# Designing a nanobody against a fungal profilin

On one strand of profilin from *Caulochytrium protostelioides* sits an arginine, a long, positively charged side chain in a site rich in aspartate and glutamate. Nearby strands, loops and a helix complete the surface, and this post follows a nanobody (VHH) as it is mutated against it. All structures and outcomes are computed rather than measured, with each effect judged by comparing predicted interfaces.

Target sequence: MNDLLNEGLLATKNIRHAAIVRRKDGAVKVMSPGNPFASKDFKMIEETFALADKTTPPTCGEPGFRFNDSKYTLVRCDDESIYAKNGKAGVVVTKTPQFYVAATYTTSMHASIAVEAVEKLSDYLRTKAAKSGS

Starting nanobody: QVQLVESGGGLVQAGGSLRLSCAASGYTSSIAWMGWYRQAPGKERELVAGIKSLGSSTYYADSVKGRFTISRDNAKNTVYLQMNSLKPEDTAVYYCAAELFADLDKLYWGQGTQVTVSS

Backbone model:
């Protein structure tokens, strides 16, 4: 789990903070050093995905997405992914069967690299979960 | 520049089927999402269906659920919309749209293909 976060996410140099969080109970399996991820962030993720099941993408917007004590505007939310931005900075959260993968990026980072890296890691985790289920 | 070319529109009787195709080309390095919008005369453009390039997530408007199916051929960078049990209310210009990882708050648009469903 720690190698996945380091090699898949932090090594891109385009992610400020990252966490892999168990969906069942919100347990942080691994996170970047100094990551302020807290239980309120887990609740925000859960509530946002619950709205995505009830609304049409990209119907994200108000009330926004508060994460790591910052407020973001939702750009996209669907049953697998949340993208939110504040100017050039942002946050991406993806959902897999067992985990959320969450990452933030700053204004000096490339959002496309950060978002794609998180999505690729989540696809890897979904593939791994599917093999375990067989 | 990303270019999106729709095909497969036409005239069909109610209850019939059509299959729309949208091929992406140009300097696309990473497409994050592709989808179909439609716009009937005097109406606003509405999202009909969408599909992500990574993962399995799809989206359908309530008005088309169970009748329309979106799919993707990654080898051809092409997305398809299978439209079954068509109704006169489905009459519209259908537009392909794409979102790139490089620009997540911008959609690229095709020129549209007309679908007309006669009663």
């Amino acid at each position: 789990m720690n190698d996945l976060l380091n090699e898949g996410l932090l090594a891109t140099k385009n992610i400020r903070h990252a966490a892999i969080v168990r969906r069942k109970d919100g347990a942080v399996k691994v996170m970047s050093p100094g990551n302020p991820f807290a239980s309120k962030d887990f609740k925000m993720i859960e509530e946002t995905f619950a709205l995505a099941d009830k609304t049409t993408p990209p119907t994200c917007g108000e009330p926004g997405f508060r994460f790591n004590d910052s407020k973001y505007t939702l750009v996209r939310c669907d049953d697998e992914s949340i993208y939110a931005k504040n100017g050039k900075a942002g946050v991406v959260v993806t959902k897999t069967p067992q985990f959320y993968v969450a990452a933030t990026y700053t204004t000096s980072m490339h959002a496309s690299i950060a978002v794609e890296a998180v999505e690729k890691l989540s696809d890897y985790l979904r593939t791994k979960a599917a093999k375990s289920g067989s | 520049q990303v270019q999106l070319v729709e095909s497969g529109g036409g005239l069909v009787q109610a209850g019939g089927s059509l299959r729309l195709s949208c091929a992406a080309s140009g300097y696309t390095s990473s497409i994050a999402w592709m989808g179909w919008y439609r716009q009937a005369p005097g109406k606003e453009r509405e999202l009909v269906a969408g599909i992500k390039s990574l993962g399995s997530s799809t989206y359908y408007a309530d008005s088309v659920k169970g009748r329309f199916t979106i799919s993707r051929d990654n080898a051809k960078n092409t997305v398809y919309l299978q439209m079954n049990s068509l109704k006169p209310e489905d009459t519209a210009v259908y537009y392909c749209a794409a979102e790139l990882f490089a620009d997540l708050d911008k959609l690229y648009w095709g020129q549209g293909t007309q679908v007309t469903v006669s009663s």

Numbering runs sequentially along each chain, with no antibody scheme. Each design mutates the running best, initially the starting nanobody, within its binding loops CDR1, CDR2 and CDR3.

## CDR2 and the target's loops

What does S57M, in CDR2, do to the interface?

Prediction: The modelled interaction stays about the same, so the serine remains. The binder's Ser57 hydrogen-bonds to the target's Asp79 and, through its backbone, to Glu80. Methionine lacks the hydroxyl, but its placement is too uncertain to show why that costs so little.

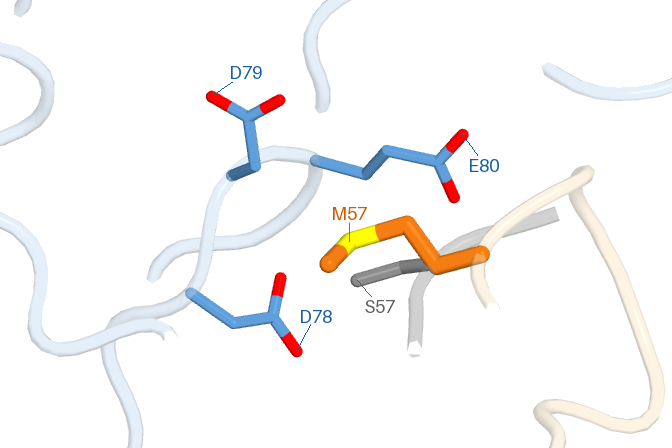
S57M beside target Asp78, Asp79 and Glu80, with the old side chain in gray, the new one in orange and the target's residues in blue. The close-ups each come from a single predicted structure, whose polar contacts are dashed; the text follows the consensus of the predictions, so the two can differ.

How does L54P/G55N, in the same loop, fare?

Prediction: Expected binding hardly changes, and neither mutation is kept. The binder's Leu54 rests against Glu119 and Lys120 on the target's helix, while the backbone of Gly55 hydrogen-bonds to target Asp123. Adding proline and removing glycine would normally stiffen a loop, but the model offers no reliable view of the result.

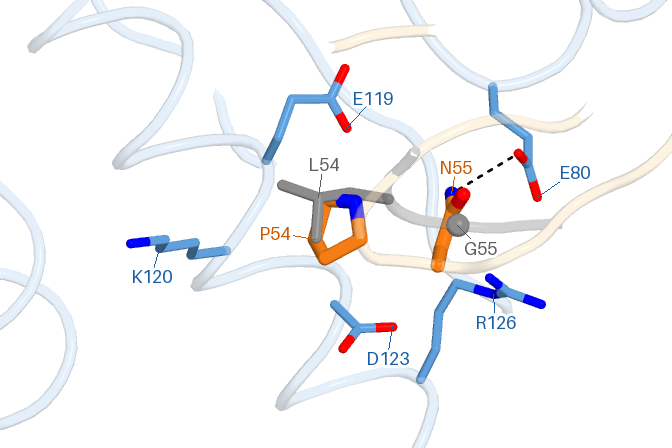
L54P/G55N with target Glu80, Glu119, Lys120, Asp123 and Arg126.

What about Y59W/A102G, which spans CDR2 and CDR3?

Prediction: The modelled interface holds level, leaving the running best unchanged. Tryptophan lies against the target's Thr56 and Pro57 just as tyrosine does, so the larger ring seems to add nothing. Binder position 102 only grazes target Ser112, whether it is alanine or glycine.

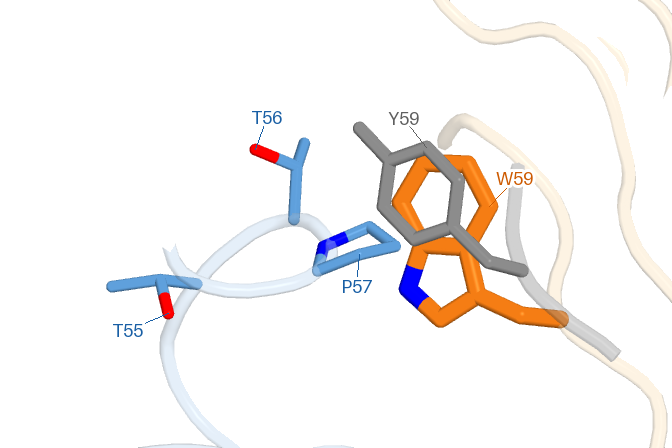
Y59W next to target Thr55, Thr56 and Pro57.

And Y59M/A102P, at the same two positions?

Prediction: This design is predicted to bind more weakly and is dropped. Methionine removes the flat ring that meets target Thr56 and Pro57, and proline constrains the CDR3 backbone near target Ser112. Either could be responsible, and neither new residue is placed with confidence.

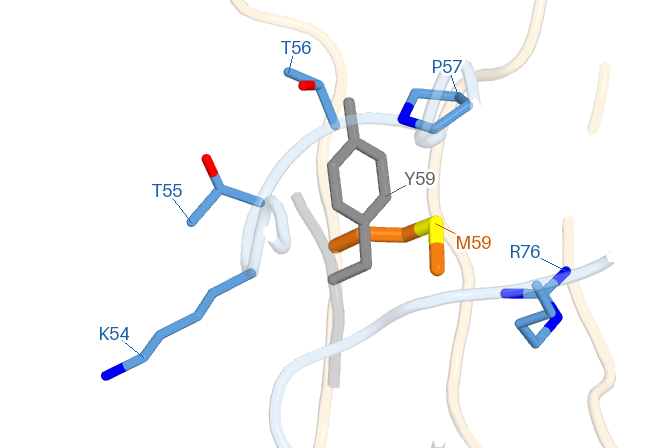
Y59M with target Lys54, Thr55, Thr56, Pro57 and Arg76.

## CDR2, the acidic cluster and the helix

What follows from K52H in CDR2?

Prediction: The modelled interface deteriorates, so lysine stays. The binder's Lys52 forms salt bridges with the target's Asp78 and Glu119 and a hydrogen bond with Ser81. Histidine's position is unresolved, but a shorter, mostly uncharged side chain is probably a poor partner for these acids.

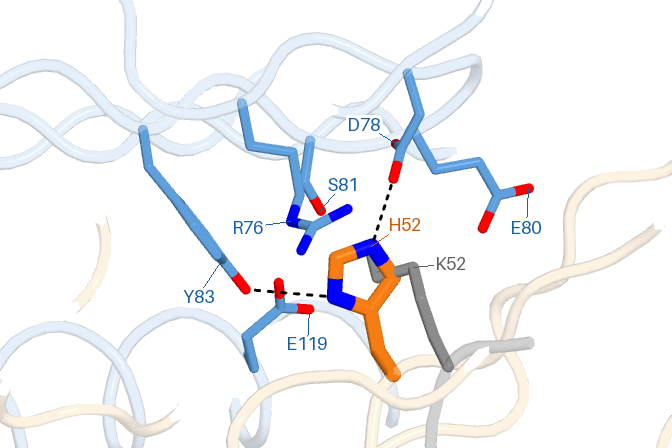
K52H among target Arg76, Asp78, Glu80, Ser81, Tyr83 and Glu119.

How does G55Q compare with the running best?

Prediction: Modelled binding is much the same, and glycine is retained. The backbone hydrogen bond to target Asp123 gives way to a bond from glutamine to target Glu119.

Neighbouring contacts shift too. Binder Lys52 loses its salt bridge to Glu119 and sits near the like charge of target Arg76, which binder Trp33 no longer touches. Binder Ser57 trades a hydrogen bond to target Asp79 for one to Glu80, and binder Tyr59 picks up target Lys54. The gains and losses appear to cancel.

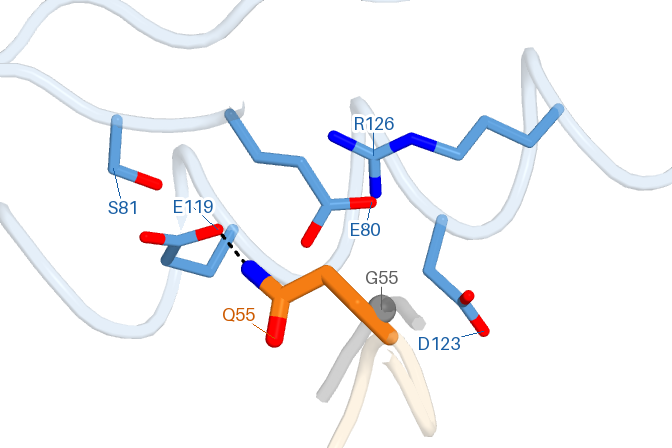
G55Q with target Glu80, Ser81, Glu119, Asp123 and Arg126.

What happens with L54Y/Y59F, both in CDR2?

Prediction: The modelled interaction gets far stronger, and this becomes the running best. Where leucine touches the target's Glu119 and Lys120, Tyr54 stretches along the helix to cover Glu116 and Asp123 as well, and hydrogen-bonds to Glu116. Binder Phe59 keeps target Thr56 but loses Pro57.

Elsewhere, binder Lys52 settles against target Asp78 while giving up its bridge to Glu119, Ser57 gains a hydrogen bond to target Glu80, and Trp33 leaves target Arg76. Tyrosine's broad ring and hydroxyl look well suited to the acidic helix, although the effects of the two mutations cannot be separated.

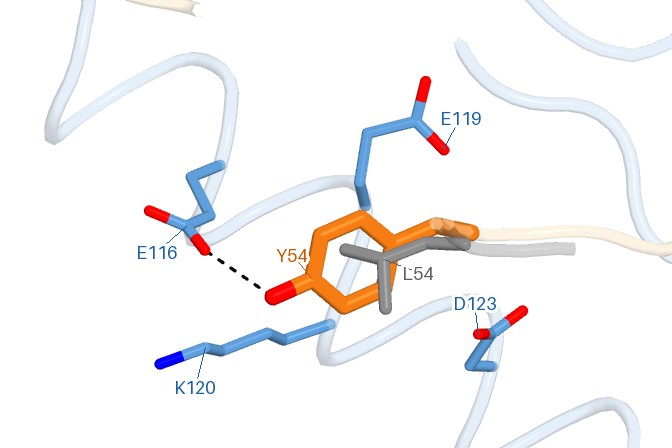
L54Y against target Glu116, Glu119, Lys120 and Asp123.

## CDR3, the helix and the strands

Where does F59L/F101K, in CDR2 and CDR3, take the design?

Prediction: It is expected to bind far more weakly, and both phenylalanines stay. The binder's Phe101 covers Ser112, Val115, Glu116 and Glu119 on the target's helix. Lysine might seem a match for those glutamates, but it probably cannot replace a ring lying over valine. Leucine also removes the ring touching target Thr56, and with no dependable structure for either new residue, the cause remains open.

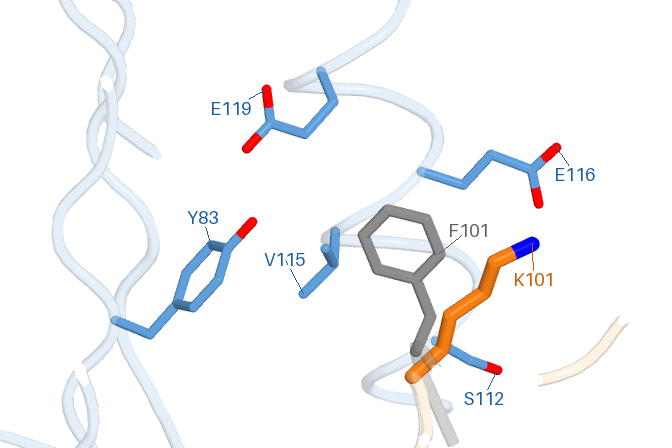
F101K with target Tyr83, Ser112, Val115, Glu116 and Glu119.

What is the effect of E99I in CDR3?

Prediction: The modelled interface improves greatly, and Ile99 joins the running best. The binder's Glu99 forms a salt bridge with target Arg76, whereas isoleucine simply packs against that arginine. A bridge between binder Lys52 and target Glu80 also disappears.

This single mutation shows that a salt bridge need not be the best use of a position. Arginine has a hydrocarbon stem that can accept nonpolar contact, and removing a negative charge plausibly helps near such an acidic surface.

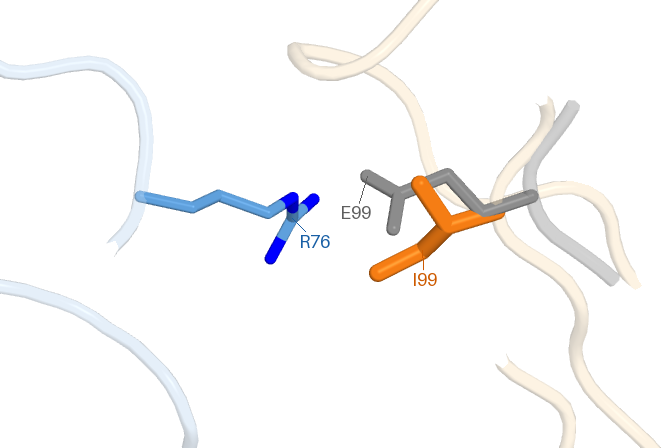
E99I beside target Arg76.

## CDR1 and CDR2 at the charged surface

How does the interface respond to A32N/K52R, in CDR1 and CDR2?

Prediction: The nanobody is predicted to bind more tightly, so both mutations are carried forward. Ala32 has no consistent partner, but Asn32 hydrogen-bonds to the target's Arg76 and Tyr83. Arg52 preserves lysine's contacts with target Asp78 and Ser81, packs against Glu80, and adds salt bridges to Glu80 and Glu119.

Arginine's wide charged tip seems able to span the acidic cluster, though it comes near the target's positive Arg126, and binder Ser56 loses a hydrogen bond to Glu80. Both mutations add contacts, so neither can take sole credit.

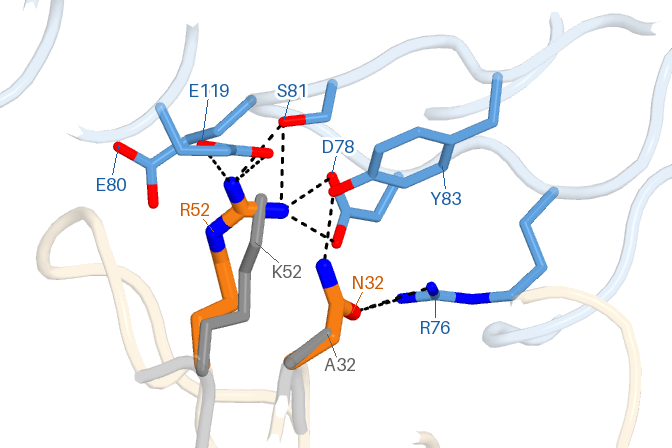
A32N/K52R with target Arg76, Asp78, Glu80, Ser81, Tyr83 and Glu119.

What comes of S30D/Y54E, in the same two loops?

Prediction: The modelled interaction gets much weaker, and the design is set aside. The binder's Ser30 and Tyr54 both hydrogen-bond to target Glu116. Their replacements cannot be located reliably, but putting negative charges beside an acidic helix and removing the tyrosine ring are both likely costs.

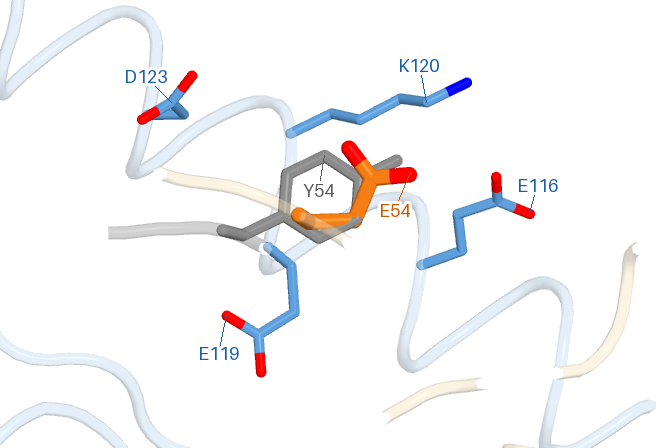
Y54E with target Glu116, Glu119, Lys120 and Asp123.

What does S57N do in CDR2?

Prediction: There is little change in expected binding, and serine stays. Asparagine keeps the hydrogen bond to target Asp79 and the backbone bond to Glu80. It lacks serine's side-chain bond to Glu80 but lies against both acids, apparently an even exchange.

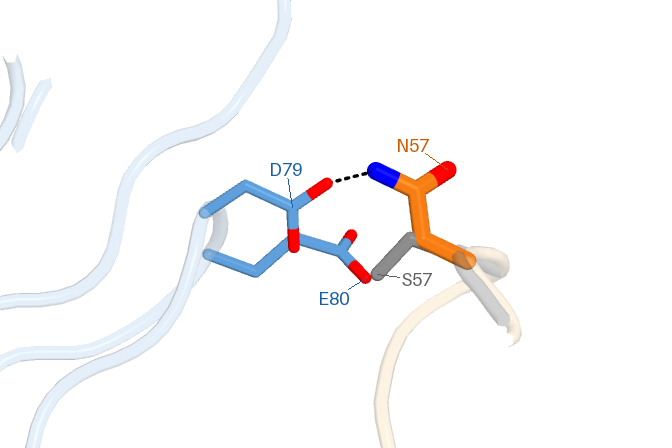
S57N beside target Asp79 and Glu80.

How does R52N/S57Y, also in CDR2, turn out?

Prediction: The modelled interface deteriorates sharply, so the running best stands. Asn52 only brushes target Glu80, losing arginine's salt bridges and its bond to Ser81. Tyr57 lies across target Asp78, Asp79 and Glu80 without serine's hydrogen bonds. Binder Tyr54 also loses target Glu116, and Gly55 its bond to target Asp123. The missing positive charge is a likely cause, in line with K52H, though the bulky tyrosine may contribute.

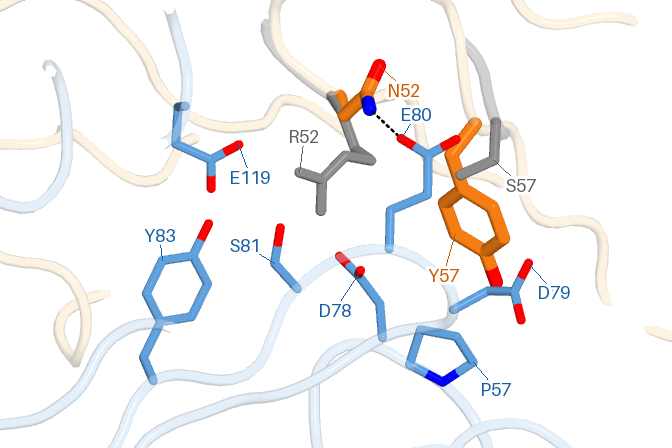
R52N/S57Y with target Pro57, Asp78, Asp79, Glu80, Ser81, Tyr83 and Glu119.

## Around the target's Val75, Arg76 and Tyr83

What happens with D105T in CDR3?

Prediction: The modelled interaction is essentially unchanged, and the mutation is not kept. Aspartate and threonine both rest on the target's Val75, suggesting that this contact does not depend on charge.

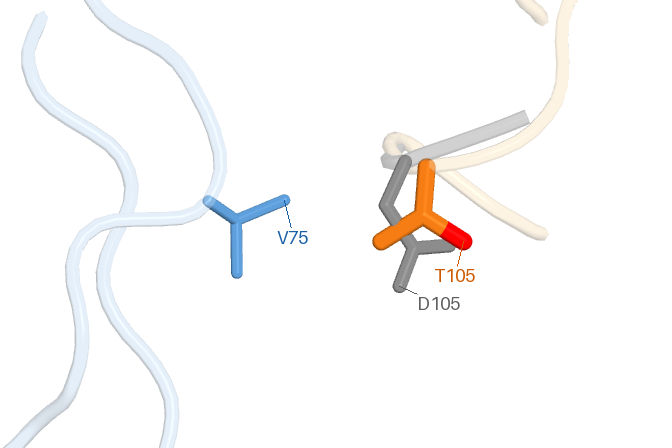
D105T next to target Val75.

And with I99V, earlier in that loop?

Prediction: Binding is predicted to be about equal, so isoleucine remains. Valine still packs against target Arg76 despite being one carbon smaller. That fits the idea that nonpolar character matters more here than exact size.

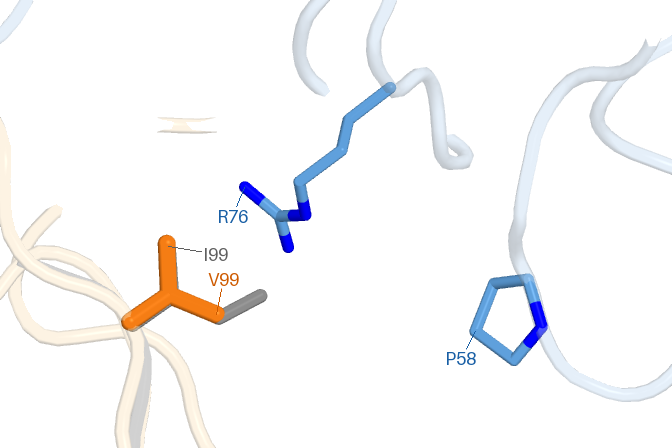
I99V with target Pro58 and Arg76.

What does N32Q/F59L, in CDR1 and CDR2, bring?

Prediction: The modelled interaction gets weaker, and neither mutation is adopted. Gln32 keeps the hydrogen bonds to target Arg76 and Tyr83 and adds packing against Tyr83. Binder Phe59 rests on target Pro57 in the running best, whereas leucine finds no lasting contact. Losing the ring is the more evident explanation, but the longer glutamine cannot be ruled out.

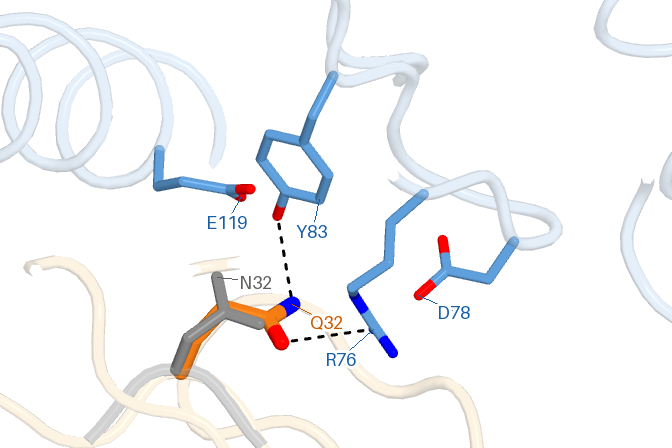
N32Q with target Arg76, Asp78, Tyr83 and Glu119.

## The whole interface

The best design overall is A32N/K52R/L54Y/Y59F/E99I, which is predicted to bind far more tightly than the starting nanobody.

Final sequence: QVQLVESGGGLVQAGGSLRLSCAASGYTSSINWMGWYRQAPGKERELVAGIRSYGSSTFYADSVKGRFTISRDNAKNTVYLQMNSLKPEDTAVYYCAAILFADLDKLYWGQGTQVTVSS

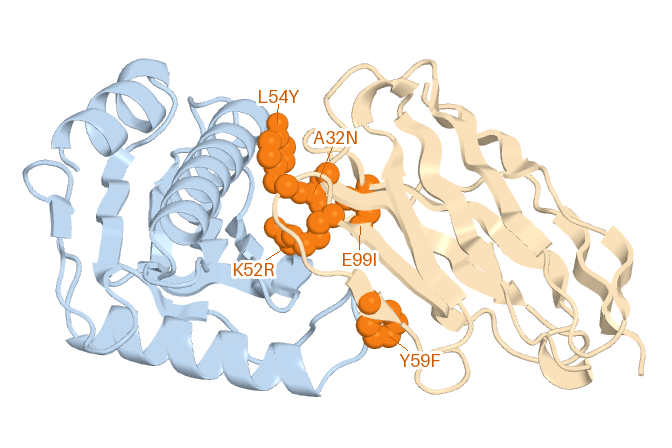
The final complex, with the target in pale blue, the binder in pale orange and the side chains that differ from the start as orange spheres.

Against this profilin, the predictions favor a long, positive side chain at binder position 52, where arginine reaches the target's Asp78, Glu80 and Glu119. Along the helix they favor aromatic rings, with tyrosine at binder position 54 and phenylalanine at 101. The target's Arg76 is best met by a branched nonpolar residue at 99, either isoleucine or valine, alongside a hydrogen-bonding asparagine at 32. An aromatic ring also appears preferable at binder position 59, although that position is never changed alone. Positions 55, 57 and 105 tolerate some variation without predicted gain.

The designs that fare worse in the models suggest what to avoid: a short, neutral residue at 52, new acids facing the helix from 30 and 54, and the loss of the rings at 59 and 101. Only the first of these is tested by a single mutation, so the others are inferences from paired changes.